Antibody Fv design against a thioredoxin domain-containing protein

The target was a thioredoxin domain-containing protein from Acidobacteriota. Its site consisted mostly of loops, which offered acidic side chains, exposed backbone and a small hydrophobic patch. Nothing here was measured: the structures were predicted, and every binding outcome was inferred from them.

Target sequence: MRFLATTVILLGLAIHAFAGENLKLNPRLDYTSDSEDGPLITGDKMEAGAVAGKPAYIILYQEGCYNSKRQARRTVSLYEKYKGQVQFVVIDLDRYLSPAQQGLRKKYFHGIIPHVVVVDKSGAALYDADGEVDESIISGLLDKALQ

Starting Fv: VH: QVQLVQSGAEVKKPGSSVKVSCKASGGNVKYIRIGWVRQAPGQGLEWVGSVKRSTGVTNYARKFQGRVTITADKSSNIAYMELTSLRFEDTAVYYCARVKLVSKGGGSSRISYAMDVWGQGTTVTVSS VL: QSALTQPPSASGSPGQSVTISCTGTYNNNIKPSPVSWYQQHAGKVPKLMIFEDNERASGVPDRFSGSKSGNTASLTVSGLQAEDEADYYCSSYTINIDTIVFGGGTKLTVL

Co-folded model of the target and the binder:
């Protein structure tokens, strides 16, 4: 197996070891409608990619997308359940992306939002699909990845 | 509701530059995306590019790359389009517009944009 | 050459229906890309009429409708009225080159 993917991921995150932290919904937005634009998920280390050694949940979204608003609510709920065990990578396509995030966009994103990826400890994809996905499906994958 | 007001008409010589402003007011303009569309006399609409006000992230039509710079002032609600090395064929009305990401219900959306609010237009005339 | 192909003109009498086509070109396939439609009266700014192929913008009468089949989108104006006389432009976003494109425009004349 080529080590290129793990090397790229490590380079993107090697500086400080964390994916997004303190993830919350943006309190200025109404998540039940398409009425306001803005970043859907806020927090610390929002420029992070994923590193090997922990499973990761990755979301790619664009501001103003109602489908992404619904997935953002699920993402924050999953974050509260798995913080400390799972890396949460939040990619807002309306912002400048870090080199690590550019790599993830190039690998997984093909123009449909939201897009969700779950990777295991090795960085192998367990889930990679366009559109909203139920929290229970993601929980099942993350529980498996943490075994 | 959002309104867009543009700077006044400009008469420029070939080889010079023009900078058109677009001020957004009313409504929620913090995260507005401003696009620029031009229309030469008797001709159709042509995309120039856009900027996301909150981040400064830009998009330029390939035809204008190298000659256009689109900016937004974060401390104000003003976006700018600057076009350099002007030619006679750059004579046009230049519109700014709010570029809104549009979507249907369902489980996902393909990225799609619509311009639902338009400025009044700025006539730029390139003549010797 | 326009990125999207529209007929240069269309016409109809009051009360008739008129359909304006918009076809993707070689580099601007609209099959996967939602289409918007704009109306522009002479000397006025463009107005959004249809987005997402078939969704009417706020305040647009239901006699305006949009559809798309394959690489061709259509704007249909039923119950044609004198005030519908205008230029009509289709537009789409092309993800692979990350740009917005327009059709060449169609002048609709009400006879």

Numbering is sequential along each chain and follows no antibody scheme. Binder residues are marked VH or VL, and all others belong to the target.

In the starting design, which was the first lead, CDR-H3 did much of the work. VH G107, VH S109 and VH I111 formed backbone hydrogen bonds with target E132, I113 and G111 respectively, while VH L101 lay against Q62 and C65. VH R33 and VH K52 formed salt bridges with D94, and VL I95 rested on G111.

After VH K52W + VH L101S + VH K104S + VL I95G, the binder showed a large loss in predicted affinity relative to the current lead. The mutant could not be placed reliably, so only the old contacts offered clues. Tryptophan could not replace the salt bridges from VH K52 to E63 and D94, and the side chains covering Q62, C65 and G111 were cut back. Any of these losses may have mattered.

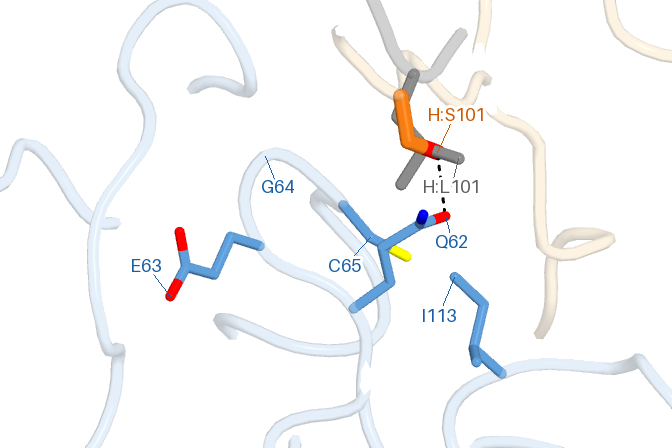
VH L101S near target Q62, C65 and I113, with the old side chain in gray, the new one in orange and target residues in blue. These views use one predicted model apiece and draw its polar contacts as dashes; only those that persist from model to model count as bonds in the text.

The VH N28I + VH S103Y + VH S108N mutant was predicted to associate less readily than the current lead. Its position on the target was uncertain. Isoleucine lacked the polar side chain of VH N28, which had hydrogen-bonded to E36. VH S103 had made no lasting contact and VH S108 had only grazed the target, so the effect of enlarging them was unclear.

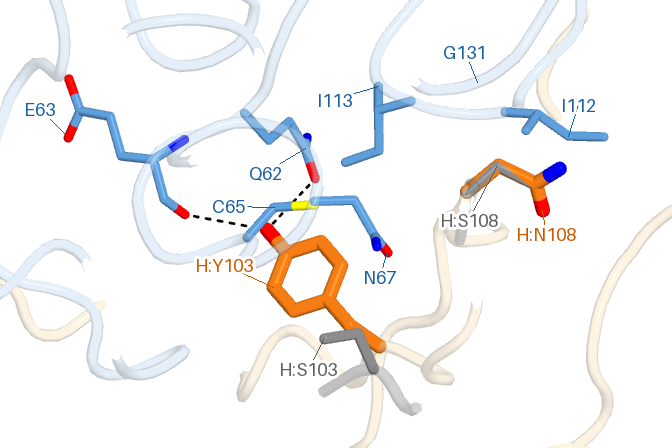
VH S108N + VH S103Y, with target Q62, N67, I112 and G131.

The call for VH T55E + VH S103P + VH S109N was that predicted binding went sharply down. No dependable complex emerged. VH T55 had hydrogen-bonded to the backbone of D94, and glutamate there may have been repelled by that acid. VH S109 had bonded to N67 and the I113 backbone, an arrangement that a larger side chain, or a proline earlier in the loop, could have disturbed.

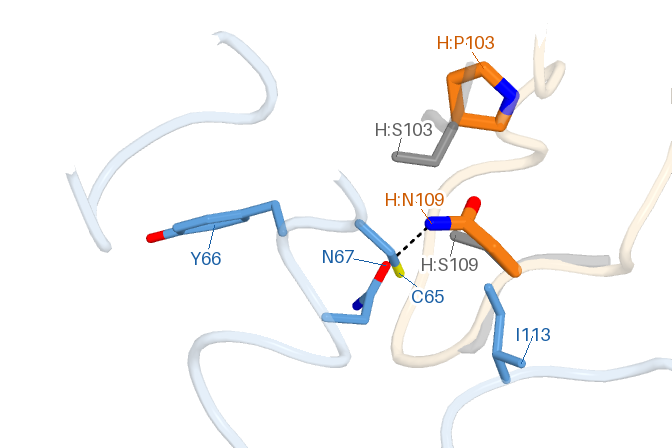
VH S109N + VH S103P, with target C65, Y66, N67 and I113.

After VH N28Q + VH K30P + VH V57I + VH L101P, modelled affinity fell far below that of the current lead. The new contacts could not be determined. Removing VH K30 from beside the similarly charged target R28 might have helped, but proline restricts the backbone, and one of the prolines replaced the leucine covering Q62 and C65. Distorted loops were a plausible cause.

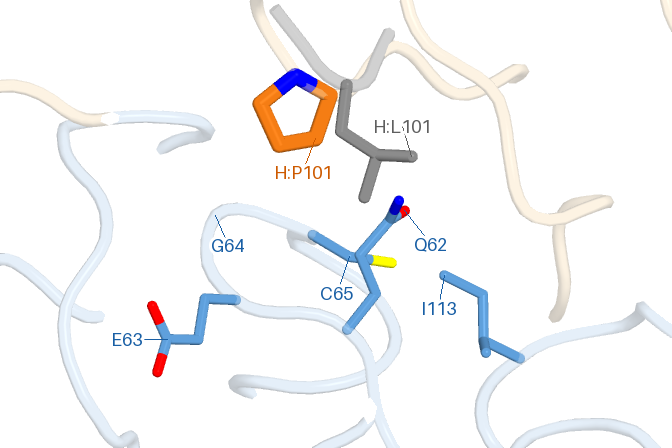
VH L101P beside target Q62, E63, G64 and C65.

The VH V57A + VH G106L + VH S108P + VH R110Y mutant was expected to associate much less readily than the current lead. It had no well-defined binding mode. The backbone of VH G106 had hydrogen-bonded to N67 and R70, perhaps in a shape that leucine or a nearby proline would resist. The side chains lying against R95 and Y96 (VH V57) and against I112 (VH R110) changed too.

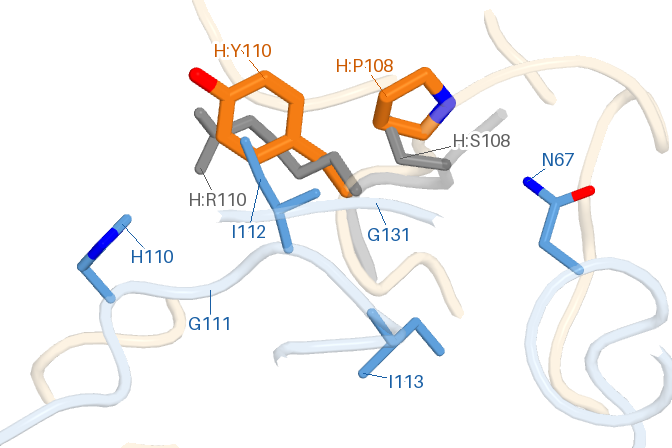
VH S108P + VH R110Y, with target N67, I112, I113 and G131.

For VH G106L + VH R110Q + VH I111H, computed binding was steeply down. Again the Fv could not be positioned with confidence. VH I111 had sat against the hydrophobic F109 and I113, where a more polar histidine probably fitted poorly. VH G106L had now appeared in both this mutant and the previous one, though never alone.

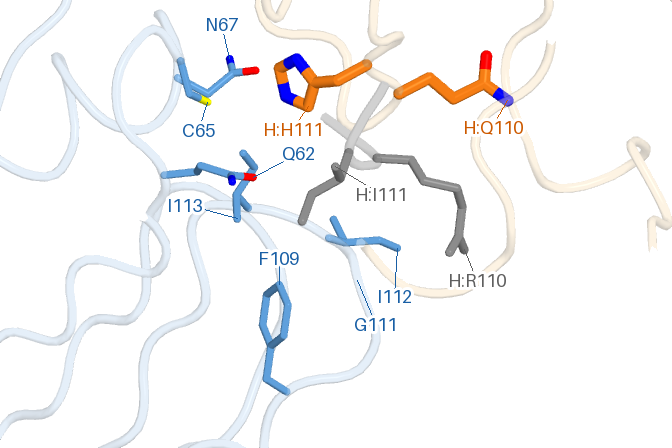
VH I111H + VH R110Q laid onto the earlier design's pose, with target F109, G111, I112 and I113.

After VH G56K + VH L101N + VH S108T, the binder lost predicted affinity relative to the current lead. VH N101 hydrogen-bonded to Q62 and the E63 backbone but no longer covered C65, and VH K56 lost the backbone hydrogen bond that glycine had made to Y96. VH T108 settled against I112 and G131, and VH K52 gained a salt bridge to D37. The added contacts apparently did not make up for the lost ones, and the starting design remained the lead.

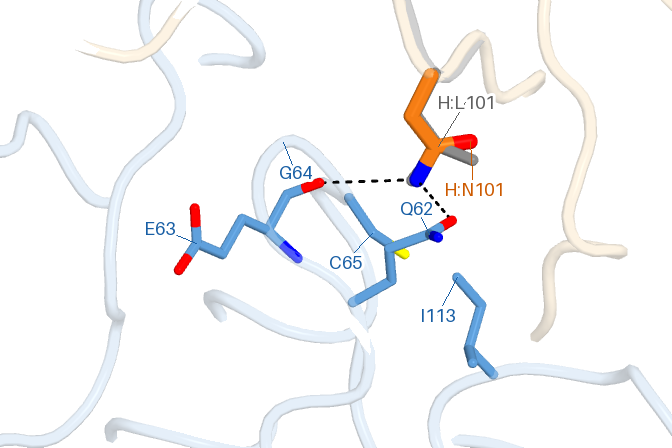
VH L101N with target Q62, E63, C65 and I113.

The VH N28F + VH Y31F + VH G56A + VH S109D mutant was predicted to associate far less readily than the current lead. Its placement was unreliable. Aspartate put a charge where VH S109 had fitted closely against N67 and I113, which may have been costly. The other mutations altered residues that had contacted the E36 to P39 loop and Y96, so the cause could not be narrowed down.

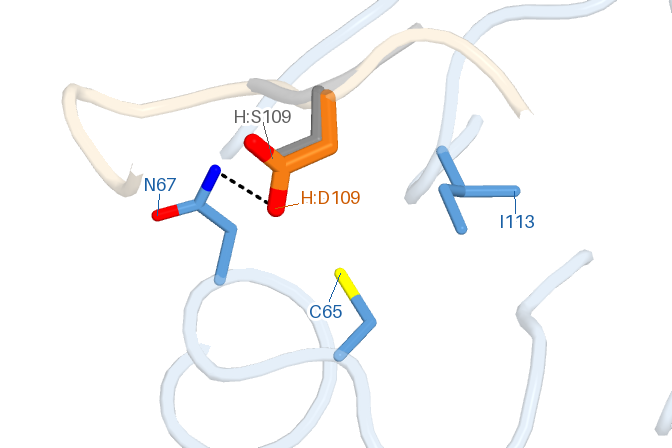
VH S109D with target C65, N67 and I113.

The call for VH V57F + VH L101R + VH G107R + VL I95Y was that predicted binding went up, and this mutant became the current lead. VH R107 kept the backbone bond to E132, lay along that residue and reached D134 in a salt bridge, despite approaching the positive R74. VH R101 still covered Q62 and C65, as the long aliphatic stem of arginine allows. VL Y95 spread across H110 and G111 and made a backbone hydrogen bond to R105, while VH F57 leaned on D94 and R95. VH T55 lost its bond to D94. Broader packing and the new charge pair probably outweighed that loss, but no single mutation could be credited.

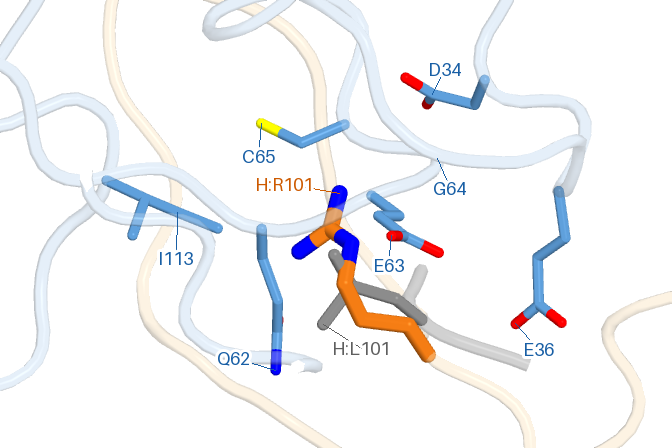
VH L101R with target D34, E36, Q62, E63 and C65.

After VL I30D + VL N96Y + VL D98Y, the binder showed a gain in predicted affinity over the current lead, and these mutations were carried forward. VL D98 had only brushed R105, whereas VL Y98 lay against it, as aromatic rings often do with arginine. VL positions 30 and 96 made no persistent contact before or after. The R105 contact was the most visible explanation, although it was not tested separately.

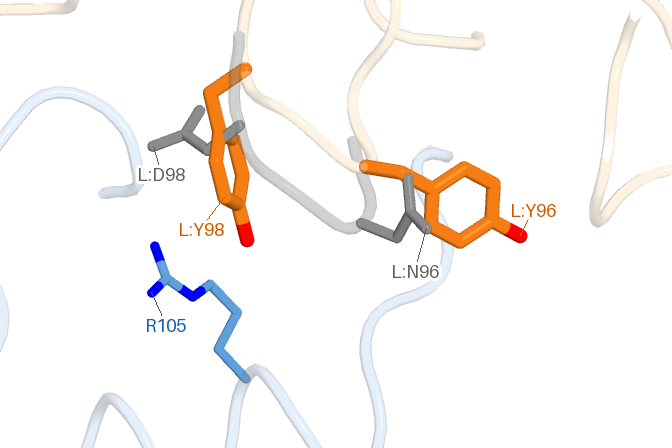
VL D98Y + VL N96Y with target R105.

The VH T58I + VH R101N + VH S108D + VH S109T mutant was modelled as associating much less readily than the current lead. In that lead, VH R101 covered C65 and formed a salt bridge with D94. Asparagine lost both while keeping the hydrogen bonds to Q62 and E63, which again suggested that reach mattered here. The backbone bond from VH T58 to Y96 also disappeared. VH T109 retained the bonds serine had made, and VH D108 set a charge against the hydrophobic I112, probably a poor match.

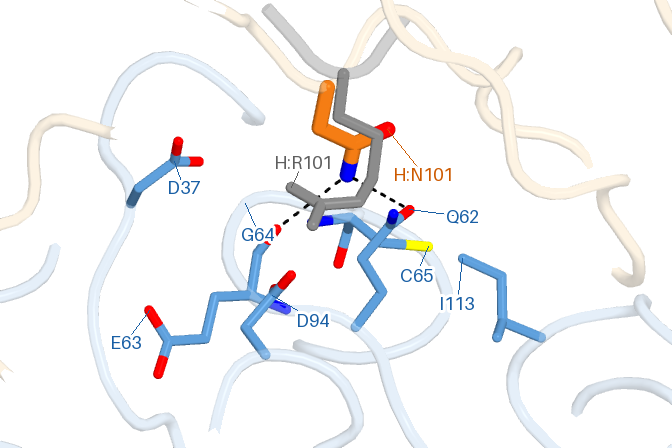
VH R101N with target Q62, E63, C65 and D94.

For VH I111T + VL Y95W, predicted binding was down from the current lead. VH T111 kept its backbone pairing with G111, added a hydrogen bond there and touched I113. VL W95 reached F109 but lost the bond from tyrosine to the H110 backbone. The contacts did not clearly explain the decline, though that lost bond or a more polar side chain beside F109 may have contributed.

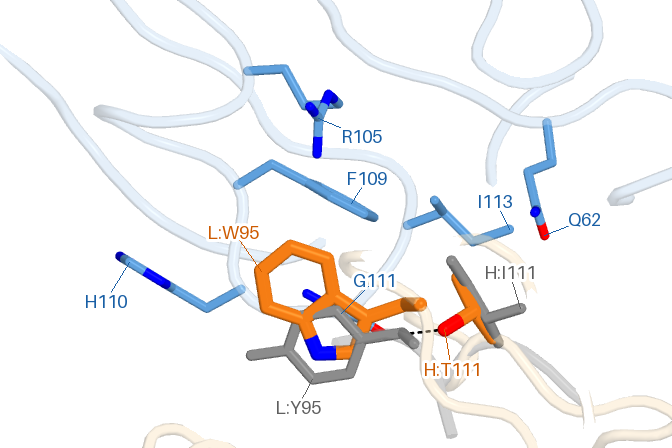
VH I111T + VL Y95W, with target F109, H110, G111 and I113.

After VH K30N + VH S103G + VH Y113T + VL Y95N, computed affinity was lower than that of the current lead. VH T113 lost the hydrogen bond to Q62, and VL N95 left H110 and G111 and merely skimmed R105. VH R33 also exchanged its salt bridge with D94 for a bond to that residue's backbone. The smaller side chains seemed unable to span the gaps the tyrosines had filled.

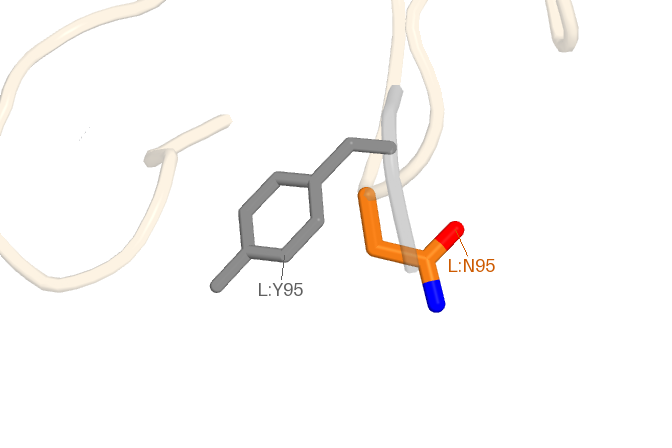
VL Y95N, with the old binder laid onto the new pose and no target residue near enough to draw.

The VH S54G + VL E55K mutant was predicted to associate more readily than the current lead, and replaced it. Neither position held a stable target contact before or after, and VH R101 stopped resting on Q62, so the contacts did not account for the gain. A more flexible CDR-H2 or longer-range attraction to the acidic site was possible.

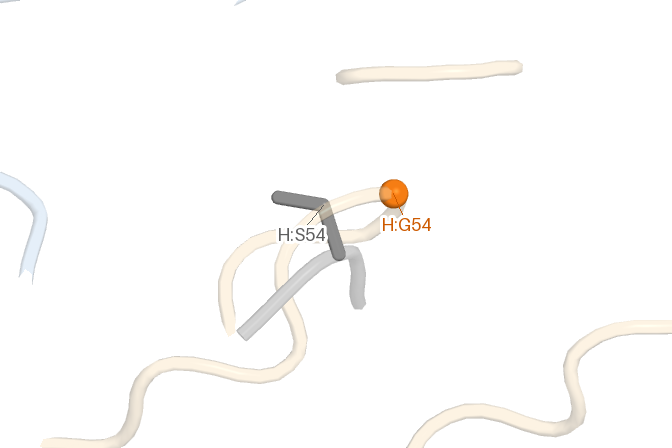
VH S54G, with no target residue near enough to draw.

That mutant was the best design overall, with a confidently modelled interface and far better predicted binding than the start. It carried VH S54G + VH V57F + VH L101R + VH G107R + VL I30D + VL E55K + VL I95Y + VL N96Y + VL D98Y.

Final Fv: VH: QVQLVQSGAEVKKPGSSVKVSCKASGGNVKYIRIGWVRQAPGQGLEWVGSVKRGTGFTNYARKFQGRVTITADKSSNIAYMELTSLRFEDTAVYYCARVKRVSKGGRSSRISYAMDVWGQGTTVTVSS VL: QSALTQPPSASGSPGQSVTISCTGTYNNNDKPSPVSWYQQHAGKVPKLMIFEDNKRASGVPDRFSGSKSGNTASLTVSGLQAEDEADYYCSSYTYYIYTIVFGGGTKLTVL

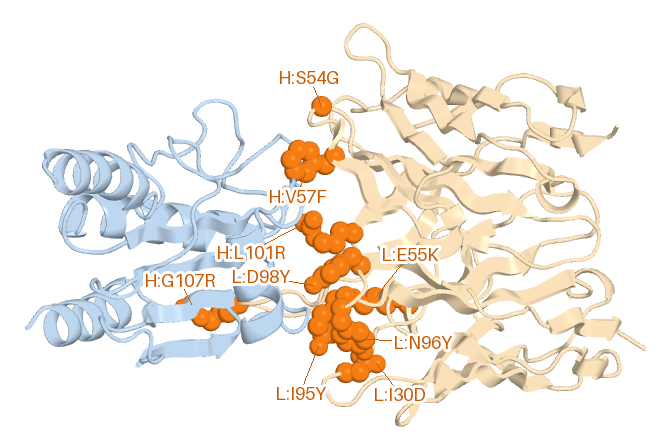
The whole final complex, with the target in pale blue, the binder in pale orange and side chains that differ from the start as orange spheres.

Overall, the predictions favored a CDR-H3 whose backbone paired with target G111, I113 and E132, with glycine at VH 106, serines at VH 108 and VH 109, and a hydrophobic isoleucine at VH 111 against F109. They favored a long side chain over C65 at VH 101, and positive partners for the target's acids: VH R33 and VH K52 at D94, VH R107 at D134 and VL K31 at D130. Aromatic residues completed the interface, with VH Y31 on the D37 loop, VH F57 on R95 and Y96, VH Y113 at Q62, VL Y95 on H110 and G111, and VL Y98 on R105.

Because mutations always came in groups, the things to avoid were patterns and not isolated effects. Predicted binding fell in mutants that put proline into CDR-H3, shortened VH 101, replaced VH G106, VH S108 or VH S109, made VH 111 polar, or shrank VL 95 or VH 113, sometimes even when new hydrogen bonds appeared.